Q: What is the target, and where does the binder sit?

A: The target is UrtD, the ATP-binding protein of a urea ABC transporter from Alphaproteobacteria. A 66-residue minibinder is modelled against a site of helices and loops that mixes hydrophobic and charged side chains.

Q: The target sequence is: MTGITKKELLYIDGITVDFDGFKALNSLSFIIYYKSMQAIVGPNGAGKTTFMDIITGRTRPTSGKLVYKESINLLKYDEAAIVGLGIARKFQRPSIFPDQSVFENLKLAAFRKKNIINSFFYNQKNLDNEFLMHVIDQIGLDKFIYQKAGLLSHGQKQWLEIGMLLAQEAELLMLDEPVAGMTDEERVRTSELLKVISKEKTVIVIEHDMDFVESLNCPVTVLNDGSVLAEGTMEALKQNKEVIDVYLGR

The starting binder is: MSREEFREFEEFLRENPELGKAFRQYQKYYGFDSGFDFINEILRNPEFTMFYTILYFSFLDWKRAR

Modelled complex:
Amino acid sequence: MTGITKKELLYIDGITVDFDGFKALNSLSFIIYYKSMQAIVGPNGAGKTTFMDIITGRTRPTSGKLVYKESINLLKYDEAAIVGLGIARKFQRPSIFPDQSVFENLKLAAFRKKNIINSFFYNQKNLDNEFLMHVIDQIGLDKFIYQKAGLLSHGQKQWLEIGMLLAQEAELLMLDEPVAGMTDEERVRTSELLKVISKEKTVIVIEHDMDFVESLNCPVTVLNDGSVLAEGTMEALKQNKEVIDVYLGR
Amino acid sequence: MSREEFREFEEFLRENPELGKAFRQYQKYYGFDSGFDFINEILRNPEFTMFYTILYFSFLDWKRAR
């Protein structure tokens, strides 16, 4: 099976983000592959937030290219349109509807795909139930379907938000510190969830919890000063002197 | 958003009662007396990303279809 090349989902070439002389990203080149998982790590100020911002359309780069699915220039689309193309982002703090049930949160998340004119899922009761029940099963909230989301634990709220991204039918999920505030057991379960999701979706994980990142068993990219410093397994990167120096000297 | 755009947003919520219910419940949950102030907080604050994605982007789709 050697020689099989993964298909490129997003091609990032020479992206610079310059805020009045400060380069938050500095000629960044990076490839995101279909149905893969990659982790991005780095010290504070390395460019991790700006990396997510340029992909979602929150920040416009000064220069460079963002090519999605081999032909779509993301720089021509606003944030709403980019989400419509299947690119979704989860921020550190769970963004959920606390007075709505788990099930209702997932229904609300699916609303945009079910818009009034073209909502096939919304008009077919059994198909809607099957899809959302599958999502609930994936995120492990089967026993909490009708519970108010605000009563969920912190870890359960994180899983619900991931489920809401799945209900939006996102193709690229960018997860910003998805295990922040979790127990060891919850981190293990989250690792297992992300591995299952990445078989059918593309997942980018931004984290600083090195044990969690190592448990993902995925390629890791180290950012520093707006550029790629190194890439490899987390095990190899922990032994890389340039990586160690950046974390210790920062 | 402007006050004029907010009036359109209110019409959107009336035409989509499930979203309108969620908006009003969440407005109350976070302690906003004004729906105008609440939607503008959603637009400014990245911690409201899911609200932004569901409410505001659906509103933009609704506007473009009219």

What kind of evidence is there?

A: Every structure and every change in binding is computed, not measured. Each candidate is compared with the baseline, the best design so far.

Q: Binder E18 grazes target L108, and binder S58 rests on target F111. Does binding rise after E18V with S58D?

A: No, it is predicted to stay flat. V18 has no lasting contact, and D58 only brushes target R112 and I116. Hydrogen bonds appear elsewhere without evident benefit, and the baseline stands.

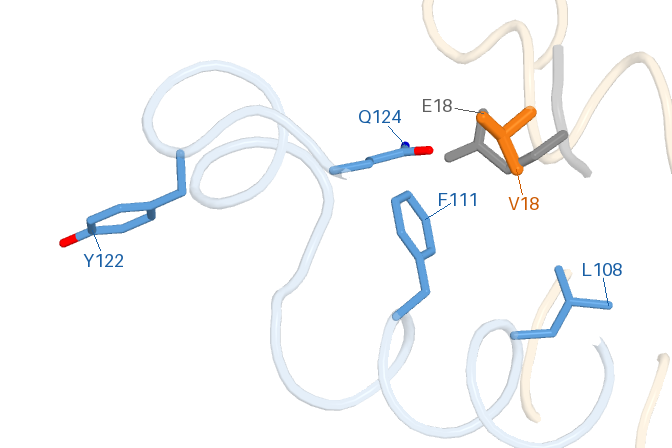
E18V near target L108 and F111, with the old side chain gray, the new one orange and target residues blue. Each close-up shows one of several predicted models, with close polar atoms joined by dashes; the text counts only contacts that most of the models share.

Q: Binder F57 lies against target E79, A80, V83 and R112. Is the F57D candidate better, worse or equivalent?

A: A worse binder, by prediction, with no reliable pose. Aspartate probably suffers from losing the ring's nonpolar surface and bringing negative charge near target E79.

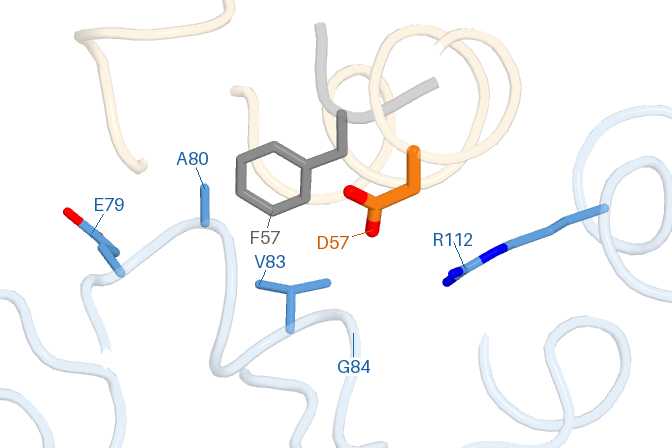
F57D with target E79, A80, V83 and R112.

Q: Binder R64 forms a salt bridge with target D78. Which binds more tightly, R64H or the baseline?

A: Neither; they look equivalent in the predictions. Histidine finds no steady partner, and binder F57 loses touch with target E79. The bridge seems to contribute little.

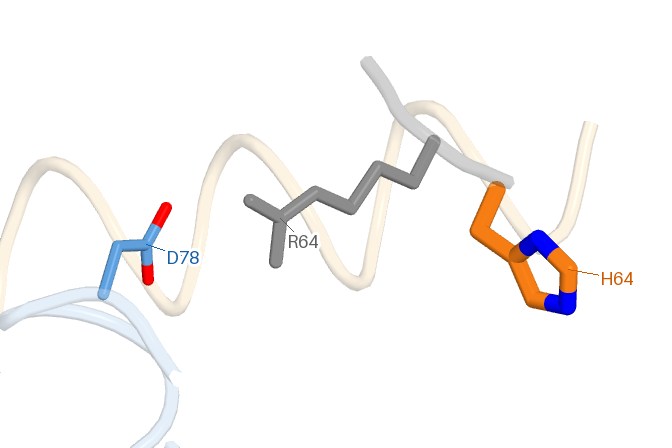
R64H beside target D78.

Q: Binder Y26 touches target F97 and P98, while binder I54 meets target F97, L108 and A109. What is the impact of Y26I with I54W?

A: Negative, the predictions suggest, and the pose is uncertain. Tryptophan may be too bulky for the space isoleucine fills, but neither substitution can be blamed alone.

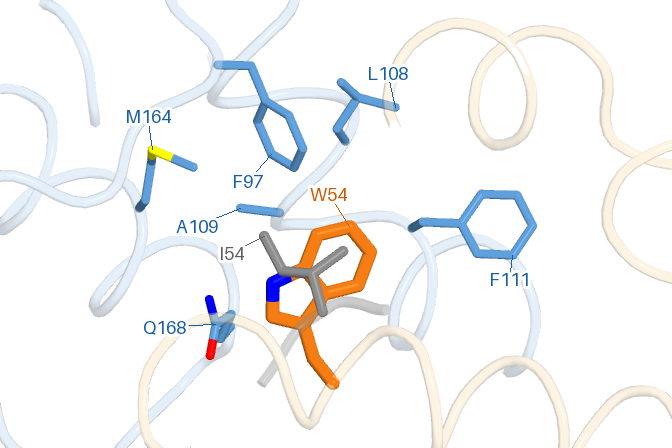
I54W among target F97, L108 and A109.

Q: Back at the bridge to target D78, will R64Y let the binder engage more strongly?

A: No, about as strongly, as modelled. Tyrosine makes no stable contact, while binder M50 and F51 adjust theirs. Again the bridge looks dispensable, perhaps because water competes for those charges.

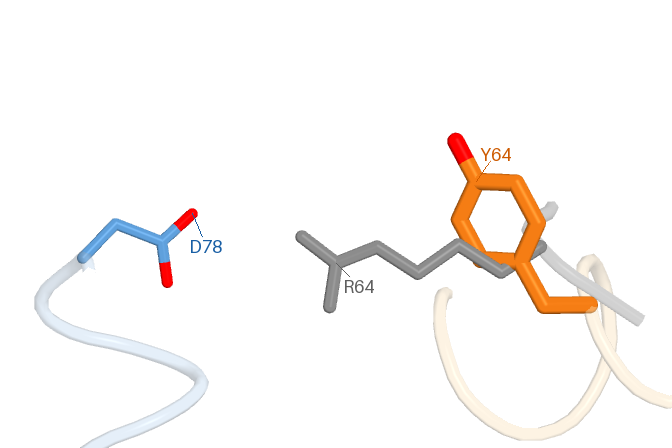
R64Y beside target D78.

Q: Binder N16 sits against target F111, and binder Y52 skims target E79. Is N16L with Y52K likely to make the binder stickier?

A: Yes, far stickier by prediction, and this candidate becomes the baseline. K52 forms a salt bridge with target E79, despite the positive target R58 nearby. L16 has no steady contact here. Elsewhere, binder Q25 gains a hydrogen bond to target D99, while binder M50 and S58 lose some packing. Charge pairing is a plausible cause, but the substitutions come together, so neither can take the credit.

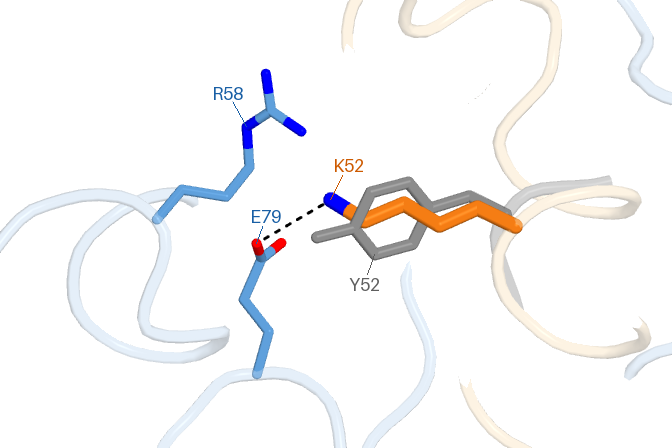
Y52K with target R58 and E79.

Q: In this baseline, binder F51 leans on target F97. Does binding rise after F51Y?

A: Yes, predicted binding rises, and Y51 is carried forward. Its ring contacts target I96 and F97, and it hydrogen-bonds to the I96 backbone, although binder Q25 loses its bond to target D99. The hydroxyl probably adds a polar anchor while preserving aromatic packing.

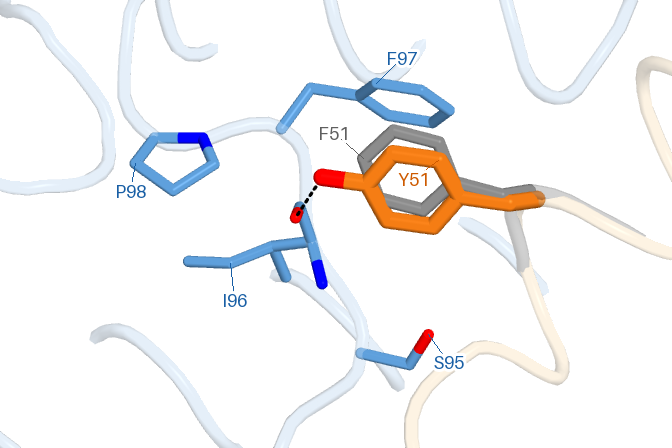
F51Y beside target I96 and F97.

Q: Binder T49 touches target F91 and has a backbone hydrogen bond to target S95. Is T49W better, worse or equivalent?

A: Equivalent, as computed, so threonine stays. Tryptophan reaches target E79, V83 and F91 and bonds to the backbone of target R89. Binder T53 gains a bond to target Q168, while binder R64 loses its bridge. The contacts do not explain why the wider reach brings nothing.

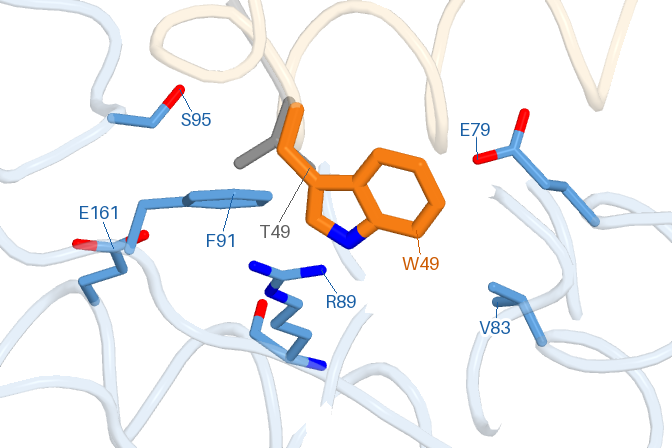
T49W with target E79, V83, R89 and F91.

Q: Binder F57 still covers target E79, A80, V83 and R112. Which binds more tightly, the current baseline or its F57D variant?

A: The baseline is predicted to. Aspartate keeps only target R112, and binder K52 loses its bridge to target E79. This fits a patch that prefers a broad nonpolar side chain to a small acid.

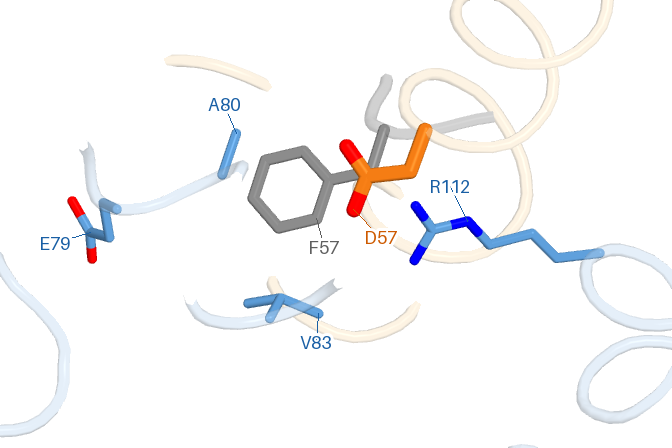
F57D among target E79, A80, V83 and R112.

Q: Binder L19 presses on target F111. How would you describe the impact of L19H?

A: Strongly negative, according to the prediction. Histidine still touches F111, and the bridge from binder R64 disappears, which hardly explains so large a drop. A polar ring may be a poor replacement for leucine against this hydrophobic surface.

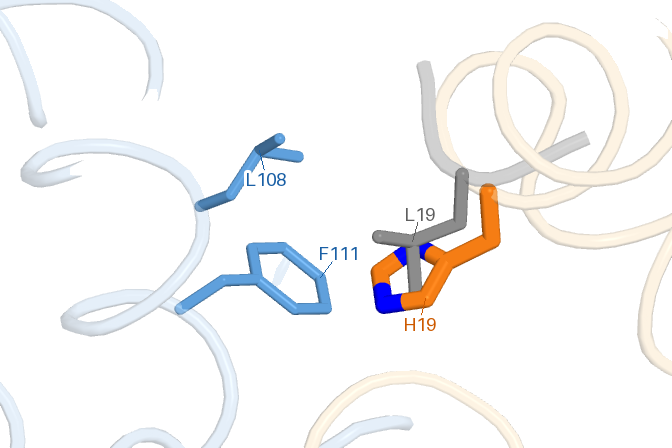
L19H near target L108 and F111.

Q: Binder Y29 lies along target P98 and D99. Will Y29N engage the target more strongly?

A: No, much less strongly, as modelled. Asparagine hydrogen-bonds to D99 but gives up the packing, and binder Y26 also stops packing against D99. Aromatic rings sit well against proline, and the new bond probably cannot replace that fit.

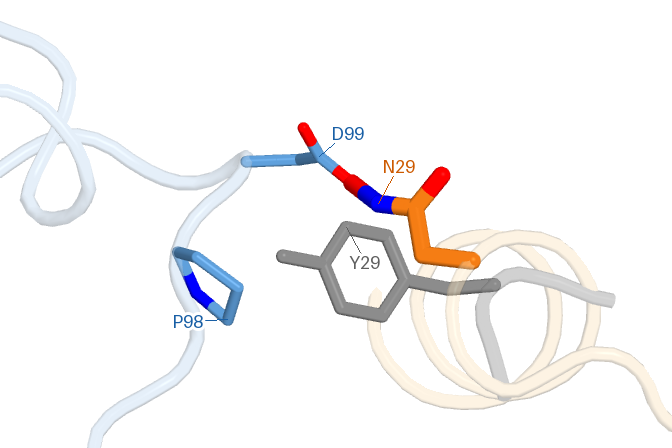
Y29N beside target P98 and D99.

Q: Is F57L, replacing the ring against target E79, A80, V83 and R112, likely to make the binder stickier?

A: No, it is expected to be less sticky. Leucine retains target A80, V83 and R112 but misses E79. Hydrophobicity alone seems insufficient; the ring's size and flat shape probably matter.

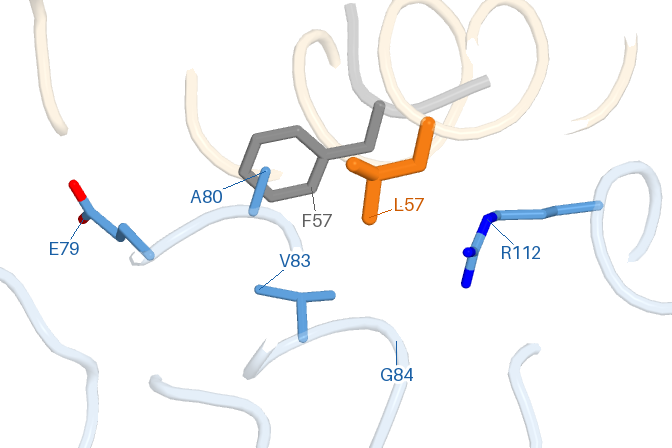
F57L with target E79, A80, V83 and R112.

Q: Binder M50 touches target S95 and M164, and its backbone bonds to S95. Does binding rise after M50S?

A: No, computed binding stays flat, and methionine remains. Serine loses target M164, keeps the S95 contacts and adds a hydrogen bond to that residue's backbone. The polar gain may offset the lost packing.

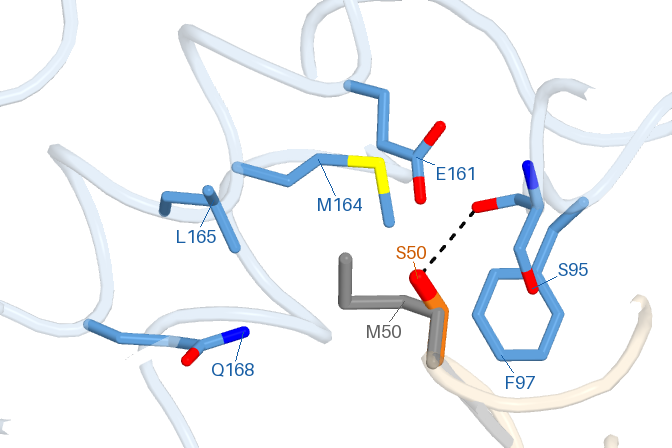
M50S near target S95 and M164.

Q: Binder Y26 now spans target F97, P98, D99 and Q100, hydrogen-bonding to the last two. Is Y26L better, worse or equivalent?

A: A better binder, by prediction, and the new baseline. Leucine touches only target F97, and binder T49 and M50 lose their backbone bonds to target S95. However, binder A22 settles against target F97 and L108, and binder Q25 against target D99. The smaller side chain may let this helix seat more snugly.

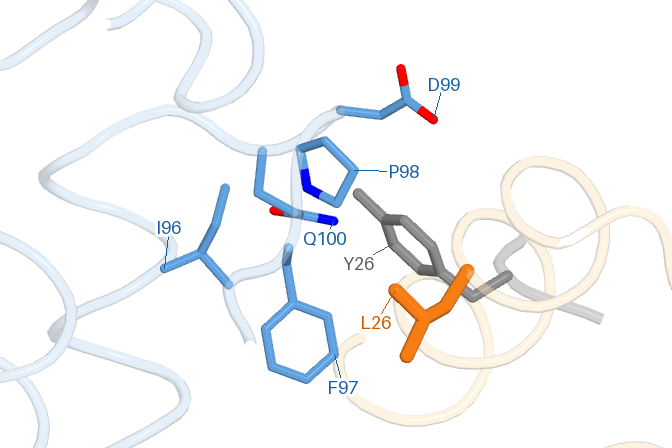
Y26L with target F97, P98, D99 and Q100.

Q: With binder L26 resting on target F97, which binds more tightly, L26F or the baseline?

A: The baseline does, in the predictions. Phenylalanine touches both target F97 and P98, so contacts alone do not explain it. Since tyrosine also trails leucine, an aromatic ring may fit awkwardly here.

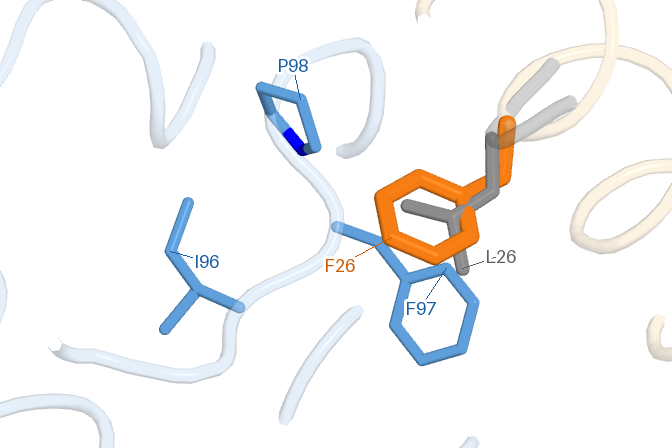
L26F beside target F97 and P98.

Q: Binder F48 only brushes target S95. What impact does F48L have?

A: Negligible, the predictions suggest, so the baseline stands. Leucine is just as marginal against S95, and this loop position probably contributes little to the interface.

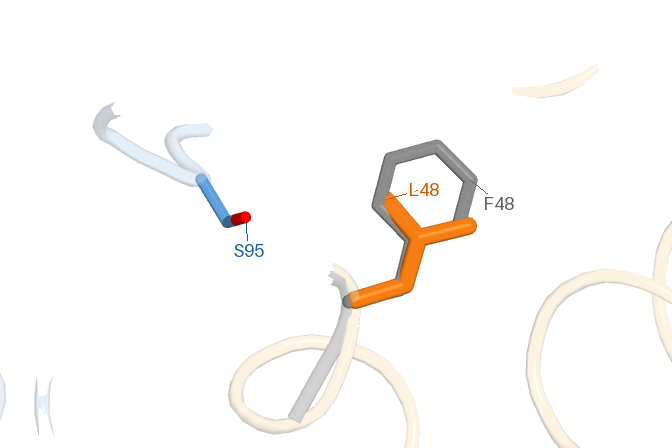
F48L near target S95.

Q: Which design is best overall?

A: The candidate carrying N16L, Y26L, F51Y and Y52K, predicted to bind far better than the start. In its confidently modelled interface, binder L16 now rests against target F111 and F120.

Its sequence is: MSREEFREFEEFLRELPELGKAFRQLQKYYGFDSGFDFINEILRNPEFTMYKTILYFSFLDWKRAR

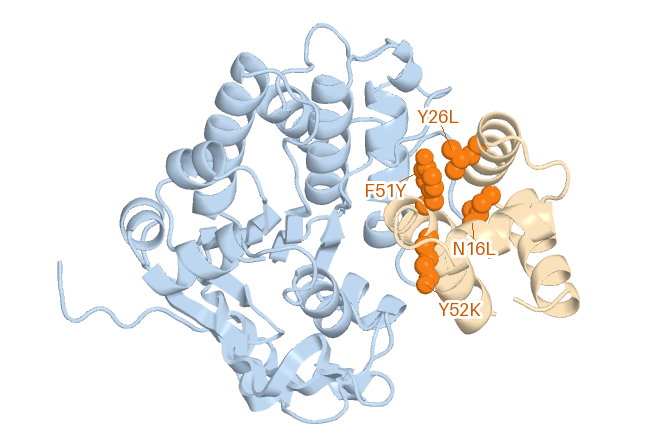
The final complex, with the target pale blue, the binder pale orange and side chains that differ from the start as orange spheres.

Q: What does this target want from a binder?

A: The predictions favor well-fitted hydrophobic side chains: leucine at binder position 19 against target F111, leucine at 26 against target F97, and possibly isoleucine at 54 beside it. They favor aromatics at binder positions 29, over target P98, and 57, over target A80 and V83, plus tyrosine at 51 to reach the target's I96 backbone. Lysine at binder position 52, facing target E79, is favored together with leucine at 16.

Binder positions 48, 49, 50 and 64 tolerate the substitutions tried. The predictions argue against histidine at 19, an aromatic ring at 26, smaller side chains at 29 or 57, and the pairing of Y26I with I54W. Throughout, they appear to reward shape and matching chemistry more than extra contacts.